The target is the sulfur carrier protein ThiS from Thiomicrorhabdus.

Target sequence: MNIIVNQQTLSFEHKVNMPKVIEEGKFIPPYAVLLNDEFLPKSQYQDTWLKENDKVEIVGAIQGG

Starting antibody Fv: VH: EVQLVQSGAEVKKPGSSVKVSCKASGGSFSKYVISWVRQAPGQGLEWMGGIIPLVGDTNYAQKFQGRVTITADESTSTAYMELSSLRSEDTAVYYCARAANYDDLLDIWGQGTLVTVSS VL: NFMLTQPHSVSESPGKTVTISCTRSSGSIGSLNIYWYQQRPGSAPTTVIYRNTQRPSGVPDRFSGSIDSSSNSASLTISGLKTEDEADYYCQSVDPDTHSIVFGGGTKLTVL

Folding the sequences together gives this model.
């Protein structure tokens, strides 16, 4: 499954939710998340499951190595 | 084309507060980080803090913690920086700046606001 | 947390090359992205280098950025110096532990 995170494609072998996307990208808070151009509040991260070619924007984060 | 337009110069007395505005025009505001950077006469750039307007999360430099408050009004595309308990050392030009998309680059700067603190 | 240290001033003649250093006080420079700004008197800073080595559109190719792991520093190099390059220059990064923006102390470039 491929998802687009900050204009880069990340690939996952299994179904993933928003916390796993953030963890894989090594994004460090504070940040804001948009899913398909809509704001996603933090309270919804755990229950938000990604689909093929979903567009995720992580705004304001430092991204670790 | 995005521009950041700041409020005009201010003269303040010691112990008072100042609130500087920074209005974005010609583009998106709420999903970008807005930072406040000051520069005392003849001195270097000093980061004060920033905000993510979309969520209202702020981050303040430790030096200014407790004296600075950064807010944003998404409906007017305007960020604000309020500095309290002013001293003569707070005389400076205050800039707002917008971070680039997905980057730590401050790519758009306001024109600056001179705040003079004098008796 | 860390500091970025720059020389207070540098000077060089028109047509020559100058290098301005930006040294990280603790931790590796290689783990950071370094940004460089030019500031002329009375003006807001403008970008000359981003993400260590990249030039924005409109910045002449005589401006270049580099990283040196052995000295734990970034450098801004300006070749073919022109009198218009006389300005203050700042390096900048972000502290990954605090999410704070860190500026170098600034360098005054004089073109004699």

All the structures and outcomes we discuss are computed predictions, not measurements, and real binding may differ.

## Mutant 1: VL position 95

Numbering each chain sequentially, we begin with D to G at position 95 of VL, in CDR-L3. The replacement is predicted to be neutral. The aspartate only grazes target I62, and so does the glycine. The acidic side chain seems to add little to the interface, and the starting design remains our baseline.

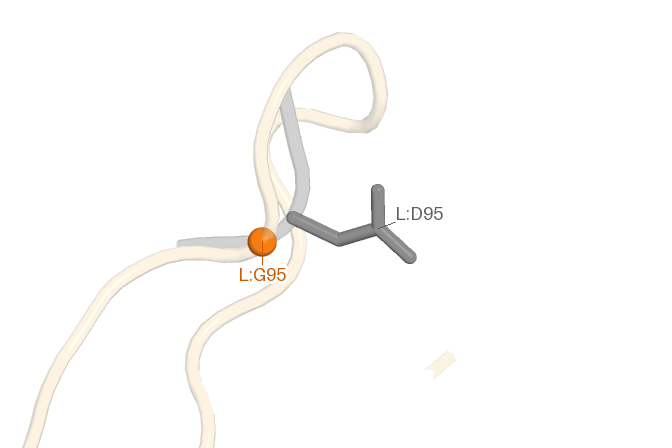
D to G at VL position 95, with the old side chain gray and the new orange; target residues, blue in close-ups, are too distant to be drawn here. Each close-up shows one of several predicted models, with close polar atoms joined by dashes; only those that persist from model to model count as bonds in the text.

## Mutant 2: VL position 99

In the same loop, H to F at position 99 is predicted to be harmful. The histidine rests against target P30, A61 and I62 and hydrogen-bonds to the backbone of G60 and I62. Phenylalanine keeps a ring but cannot make those bonds. That may matter in this setting, although the mutant cannot be placed reliably enough to tell.

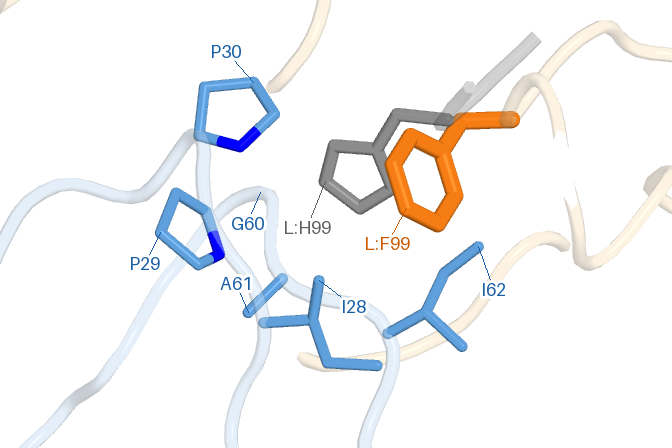
H to F at VL position 99, beside target I28 to P30 and G60 to I62.

## Mutant 3: VH position 102

Now to CDR-H3. With Y to P at position 102 of VH, the antibody is predicted to bind more weakly. The tyrosine lies against target N6, Q7 and E57, with a hydrogen bond to E57. The mutant's geometry is uncertain, but proline has neither the aromatic surface nor the hydroxyl, and it may also constrain the loop.

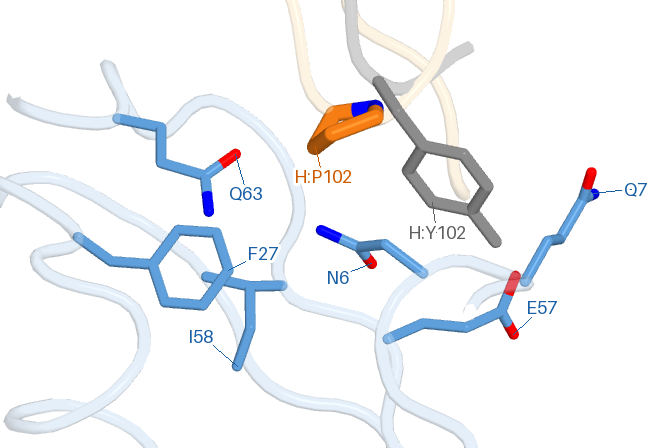
Y to P at VH position 102, with target residues including N6, Q7 and E57.

## Mutant 4: VH position 54

In CDR-H2, the predicted effect of L to Y at position 54 of VH is negative. Leucine meets a hydrophobic patch on the target, formed by strand residues A32 and L34 and loop residue F39. We have no dependable placement for tyrosine, so we can only infer that a broad ring fits this patch less well.

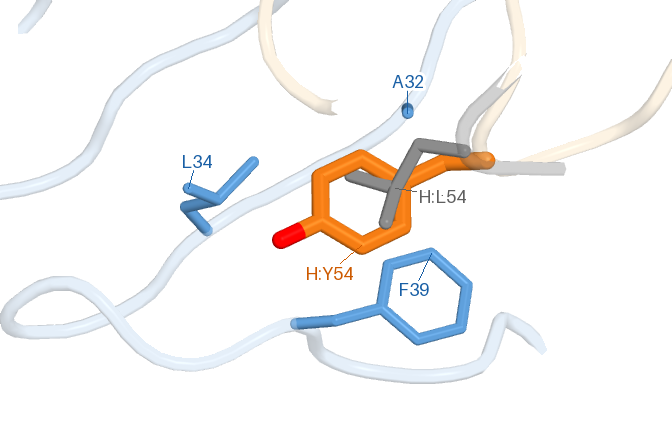
L to Y at VH position 54, facing target A32, L34 and F39.

## Mutant 5: VH position 55

Next door, V to L at position 55 is predicted to be strongly deleterious. Valine shares that patch, touching target A32 and F39. Leucine is also hydrophobic, but it is longer and branches farther from the backbone. Its position is unresolved, though the size of the penalty suggests that shape matters here.

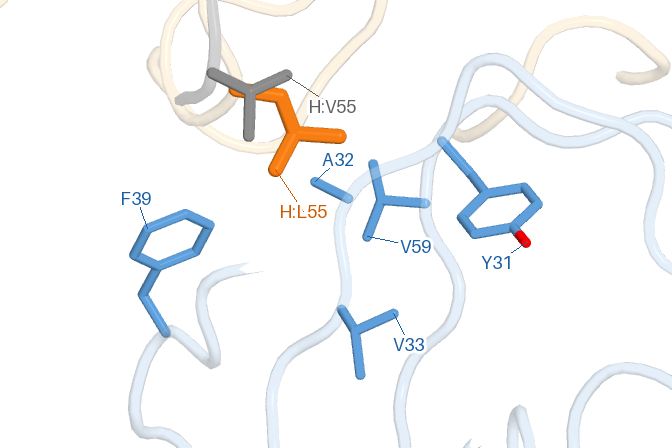
V to L at VH position 55, overlaid on the baseline pose, with target Y31, A32, V33, F39 and V59.

## Mutant 6: VH position 31

Moving to CDR-H1, K to S at position 31 of VH is inferior by the score. The lysine forms a salt bridge with E57, on a target strand. Serine is short and uncharged, so losing that pairing is the likely cost, although there is no trustworthy mutant structure to confirm it.

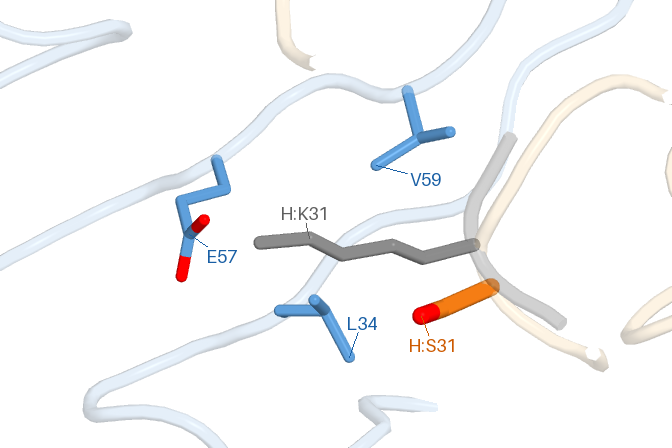
K to S at VH position 31, near target L34, E57 and V59.

## Mutant 7: VL position 99

Back in VL, the mutant with H to E at position 99 is predicted to bind much more weakly. Its contacts cannot be assigned with confidence. The histidine bonds to the backbone of target G60 and I62, and a negative charge could be poorly tolerated near backbone carbonyl oxygens and the nonpolar P30 and A61.

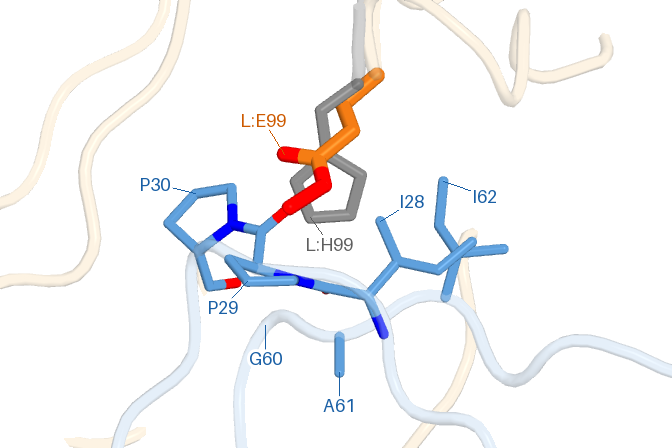
H to E at VL position 99, with target I28 to P30 and G60 to I62.

## Mutant 8: VH positions 54 and 102

Here two VH replacements come together, L to I at position 54 and Y to K at position 102. The pair is far inferior by the score. One alters the contact with target A32, L34 and F39, and the other removes the ring beside N6, Q7 and E57. Neither new side chain is reliably located, and this mutant alone cannot divide the blame.

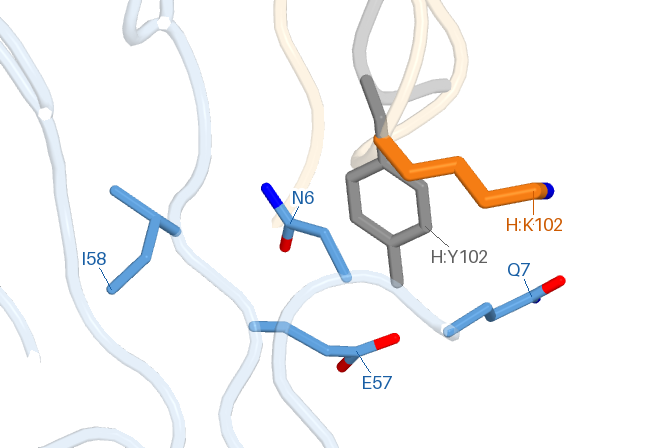
Y to K at VH position 102 in the double mutant, with target N6, Q7, E57 and I58.

## Mutant 9: VL position 99

Now consider H to R at position 99 of VL, which is predicted to be harmless. Arginine retains the packing against target P30, A61 and I62 and the hydrogen bond to the G60 backbone, while exchanging the backbone bond at I62 for one at I28. It appears to do much the same job as histidine, and the baseline is unchanged.

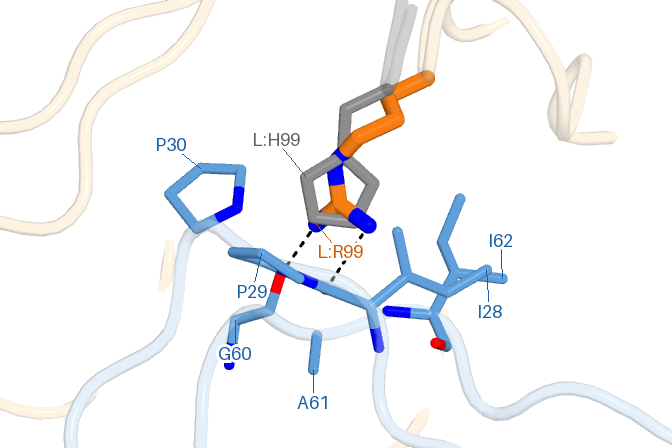
H to R at VL position 99, alongside target I28 to P30 and G60 to I62.

## Mutant 10: VH position 102

On its own, Y to K at position 102 of VH is predicted to be deleterious. You might expect lysine to pair with target E57, but no well-defined arrangement emerges. With both proline and lysine falling short, the tyrosine's combination of ring packing and hydrogen bonding seems valuable. The double mutant fares worse still, suggesting that isoleucine at VH position 54 adds a cost there.

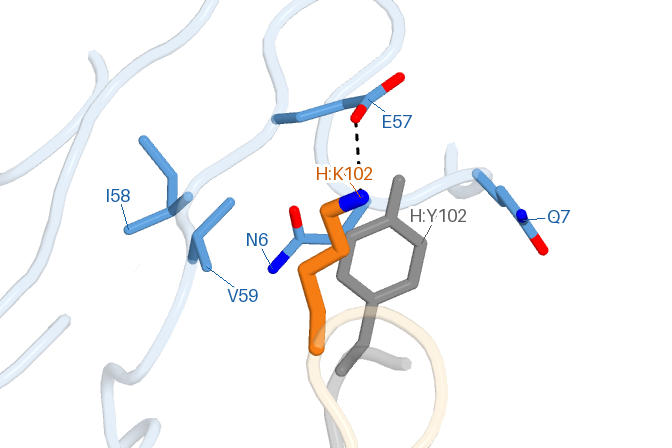
Y to K at VH position 102, with target N6, Q7 and E57 to V59.

## Mutant 11: VL position 96

For P to I at position 96 of VL, in CDR-L3, the predicted effect is positive. Proline makes only glancing contact with target I62, whereas isoleucine settles against both I28 and I62. The larger hydrophobic side chain plausibly helps by spanning two target loops. This mutant becomes the baseline.

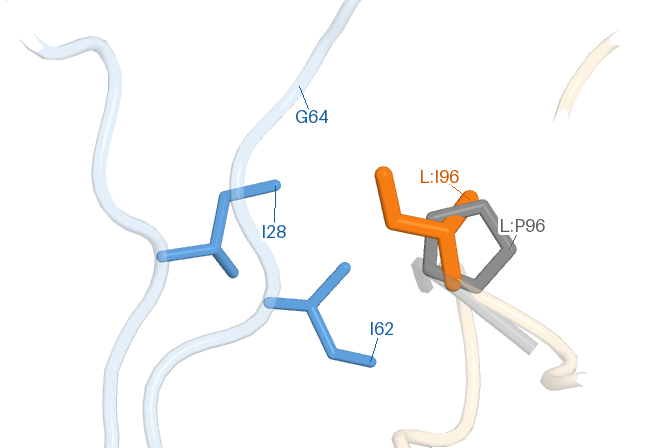
P to I at VL position 96, with target I28, I62 and G64.

## Mutant 12: VL position 32

On that background, L to N at position 32 of VL, in CDR-L1, is predicted to be beneficial. Leucine merely brushes target I62 and Q63. Asparagine hydrogen-bonds to the backbone of G64, in the target's C-terminal tail. Glycine offers little besides backbone, which may explain why a small amide suits it.

The surroundings shift too. VH V33 and I52 gain contact with target A61, and VH D104 bonds to the backbone of target Q63. Meanwhile VL I96 loses its packing against target I62, and VL H99 eases away from target P30 and I62. The benefit may reflect this whole rearrangement. The baseline now carries VL N32 and I96.

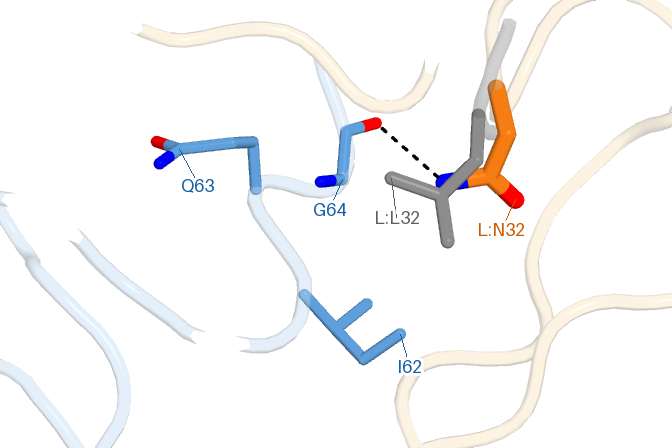
L to N at VL position 32, next to target I62, Q63 and G64.

## Mutant 13: VH position 54

With L to F at position 54 of VH, the design is predicted to bind more weakly than this baseline. Phenylalanine still meets target L34 and F39 but gives up leucine's contact with A32, and elsewhere VL V94 loses contact with target G64. As with tyrosine, a ring seems a poorer match for the patch, so leucine stays.

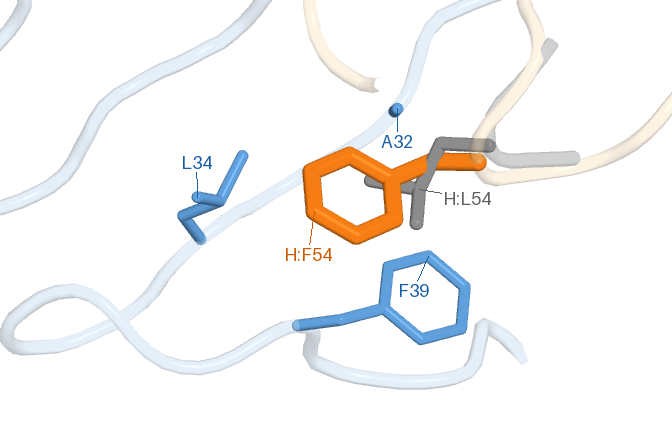
L to F at VH position 54, with target A32, L34 and F39.

## Mutant 14: VH position 31

The replacement K to R at position 31 of VH is about level by the score. In the current baseline, lysine both pairs with target E57 and leans on L34. Arginine keeps only the salt bridge. Together with the serine result, this suggests that the positive charge is what counts. The baseline keeps lysine.

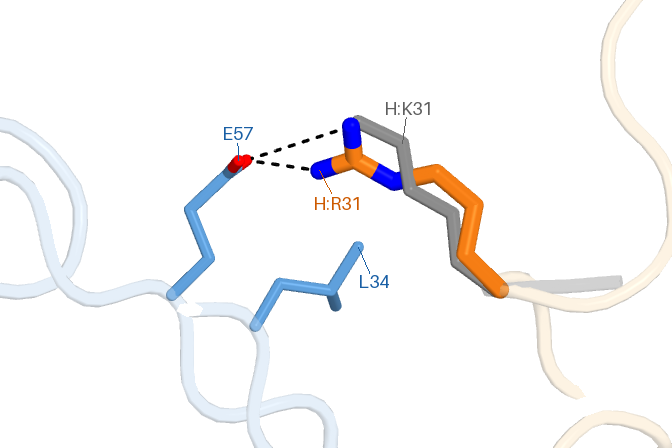
K to R at VH position 31, beside target L34 and E57.

## Mutant 15: VH position 59 and VL position 99

This mutant combines N to A at position 59 of VH, in CDR-H2, with H to I at position 99 of VL. It is predicted to bind much more tightly. VH N59 only skims target A61 and I62, and alanine keeps just a faint touch on A61. VL H99, by this stage, lacks its original hydrogen bonds and sits loosely by target I28, P29 and I62. Isoleucine packs directly against I62.

Elsewhere, VL N33 now lies against the target's terminal G65 and hydrogen-bonds to its backbone, including through its own main chain, while VL I96 loses contact with target G64. Better hydrophobic contact and a better-held tail could explain the gain, but neither replacement is tested alone, so we cannot credit either one. Both are carried forward.

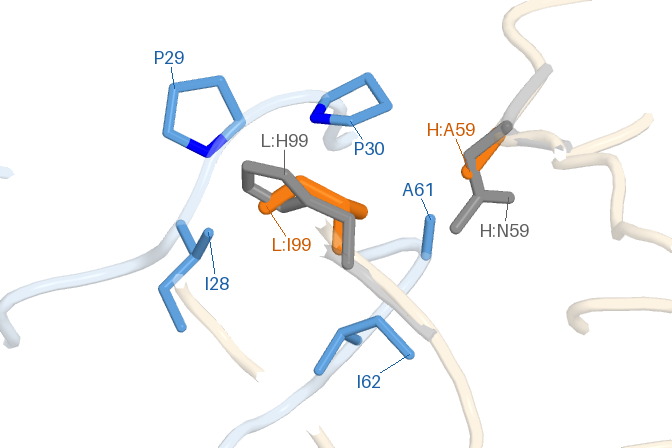
H to I at VL position 99 and N to A at VH position 59, with target I28 to P30, A61 and I62.

## What ThiS asks of a binder

The best design overall carries A59 in VH and N32, I96 and I99 in VL. It is far superior to the start by the score, and its interface is predicted with confidence.

Final sequences: VH: EVQLVQSGAEVKKPGSSVKVSCKASGGSFSKYVISWVRQAPGQGLEWMGGIIPLVGDTAYAQKFQGRVTITADESTSTAYMELSSLRSEDTAVYYCARAANYDDLLDIWGQGTLVTVSS VL: NFMLTQPHSVSESPGKTVTISCTRSSGSIGSNNIYWYQQRPGSAPTTVIYRNTQRPSGVPDRFSGSIDSSSNSASLTISGLKTEDEADYYCQSVDIDTISIVFGGGTKLTVL

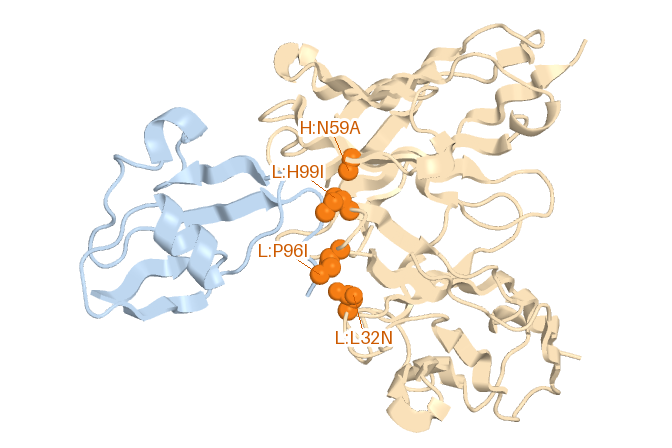
The final complex, with the target pale blue, the binder pale orange and the side chains that differ from the start as orange spheres.

In VH, the predictions favor a positive charge at position 31, lysine or arginine, to pair with target E57, and tyrosine at 102 to cover target N6 and Q7 and bond to that same glutamate. They favor leucine at 54 and valine at 55 on the target's patch of A32, L34 and F39. VH V33, I52, D57 and D104 also make contacts, but no mutant tests them.

In VL, the predictions favor isoleucine at 96, against target I28, and asparagine at 32, which joins VL N33 and VH D104 in hydrogen-bonding to the backbone of the target's tail. VL position 99 seems to depend on context: histidine and arginine serve equally in the starting interface, while isoleucine against target I62 is favored in the later one, together with VH A59.

The predictions argue against aromatic rings at VH 54, the longer leucine at VH 55, losing the charge at VH 31, and proline or lysine at VH 102. At VL 99, at least in the starting interface, they disfavor phenylalanine and especially the negatively charged glutamate.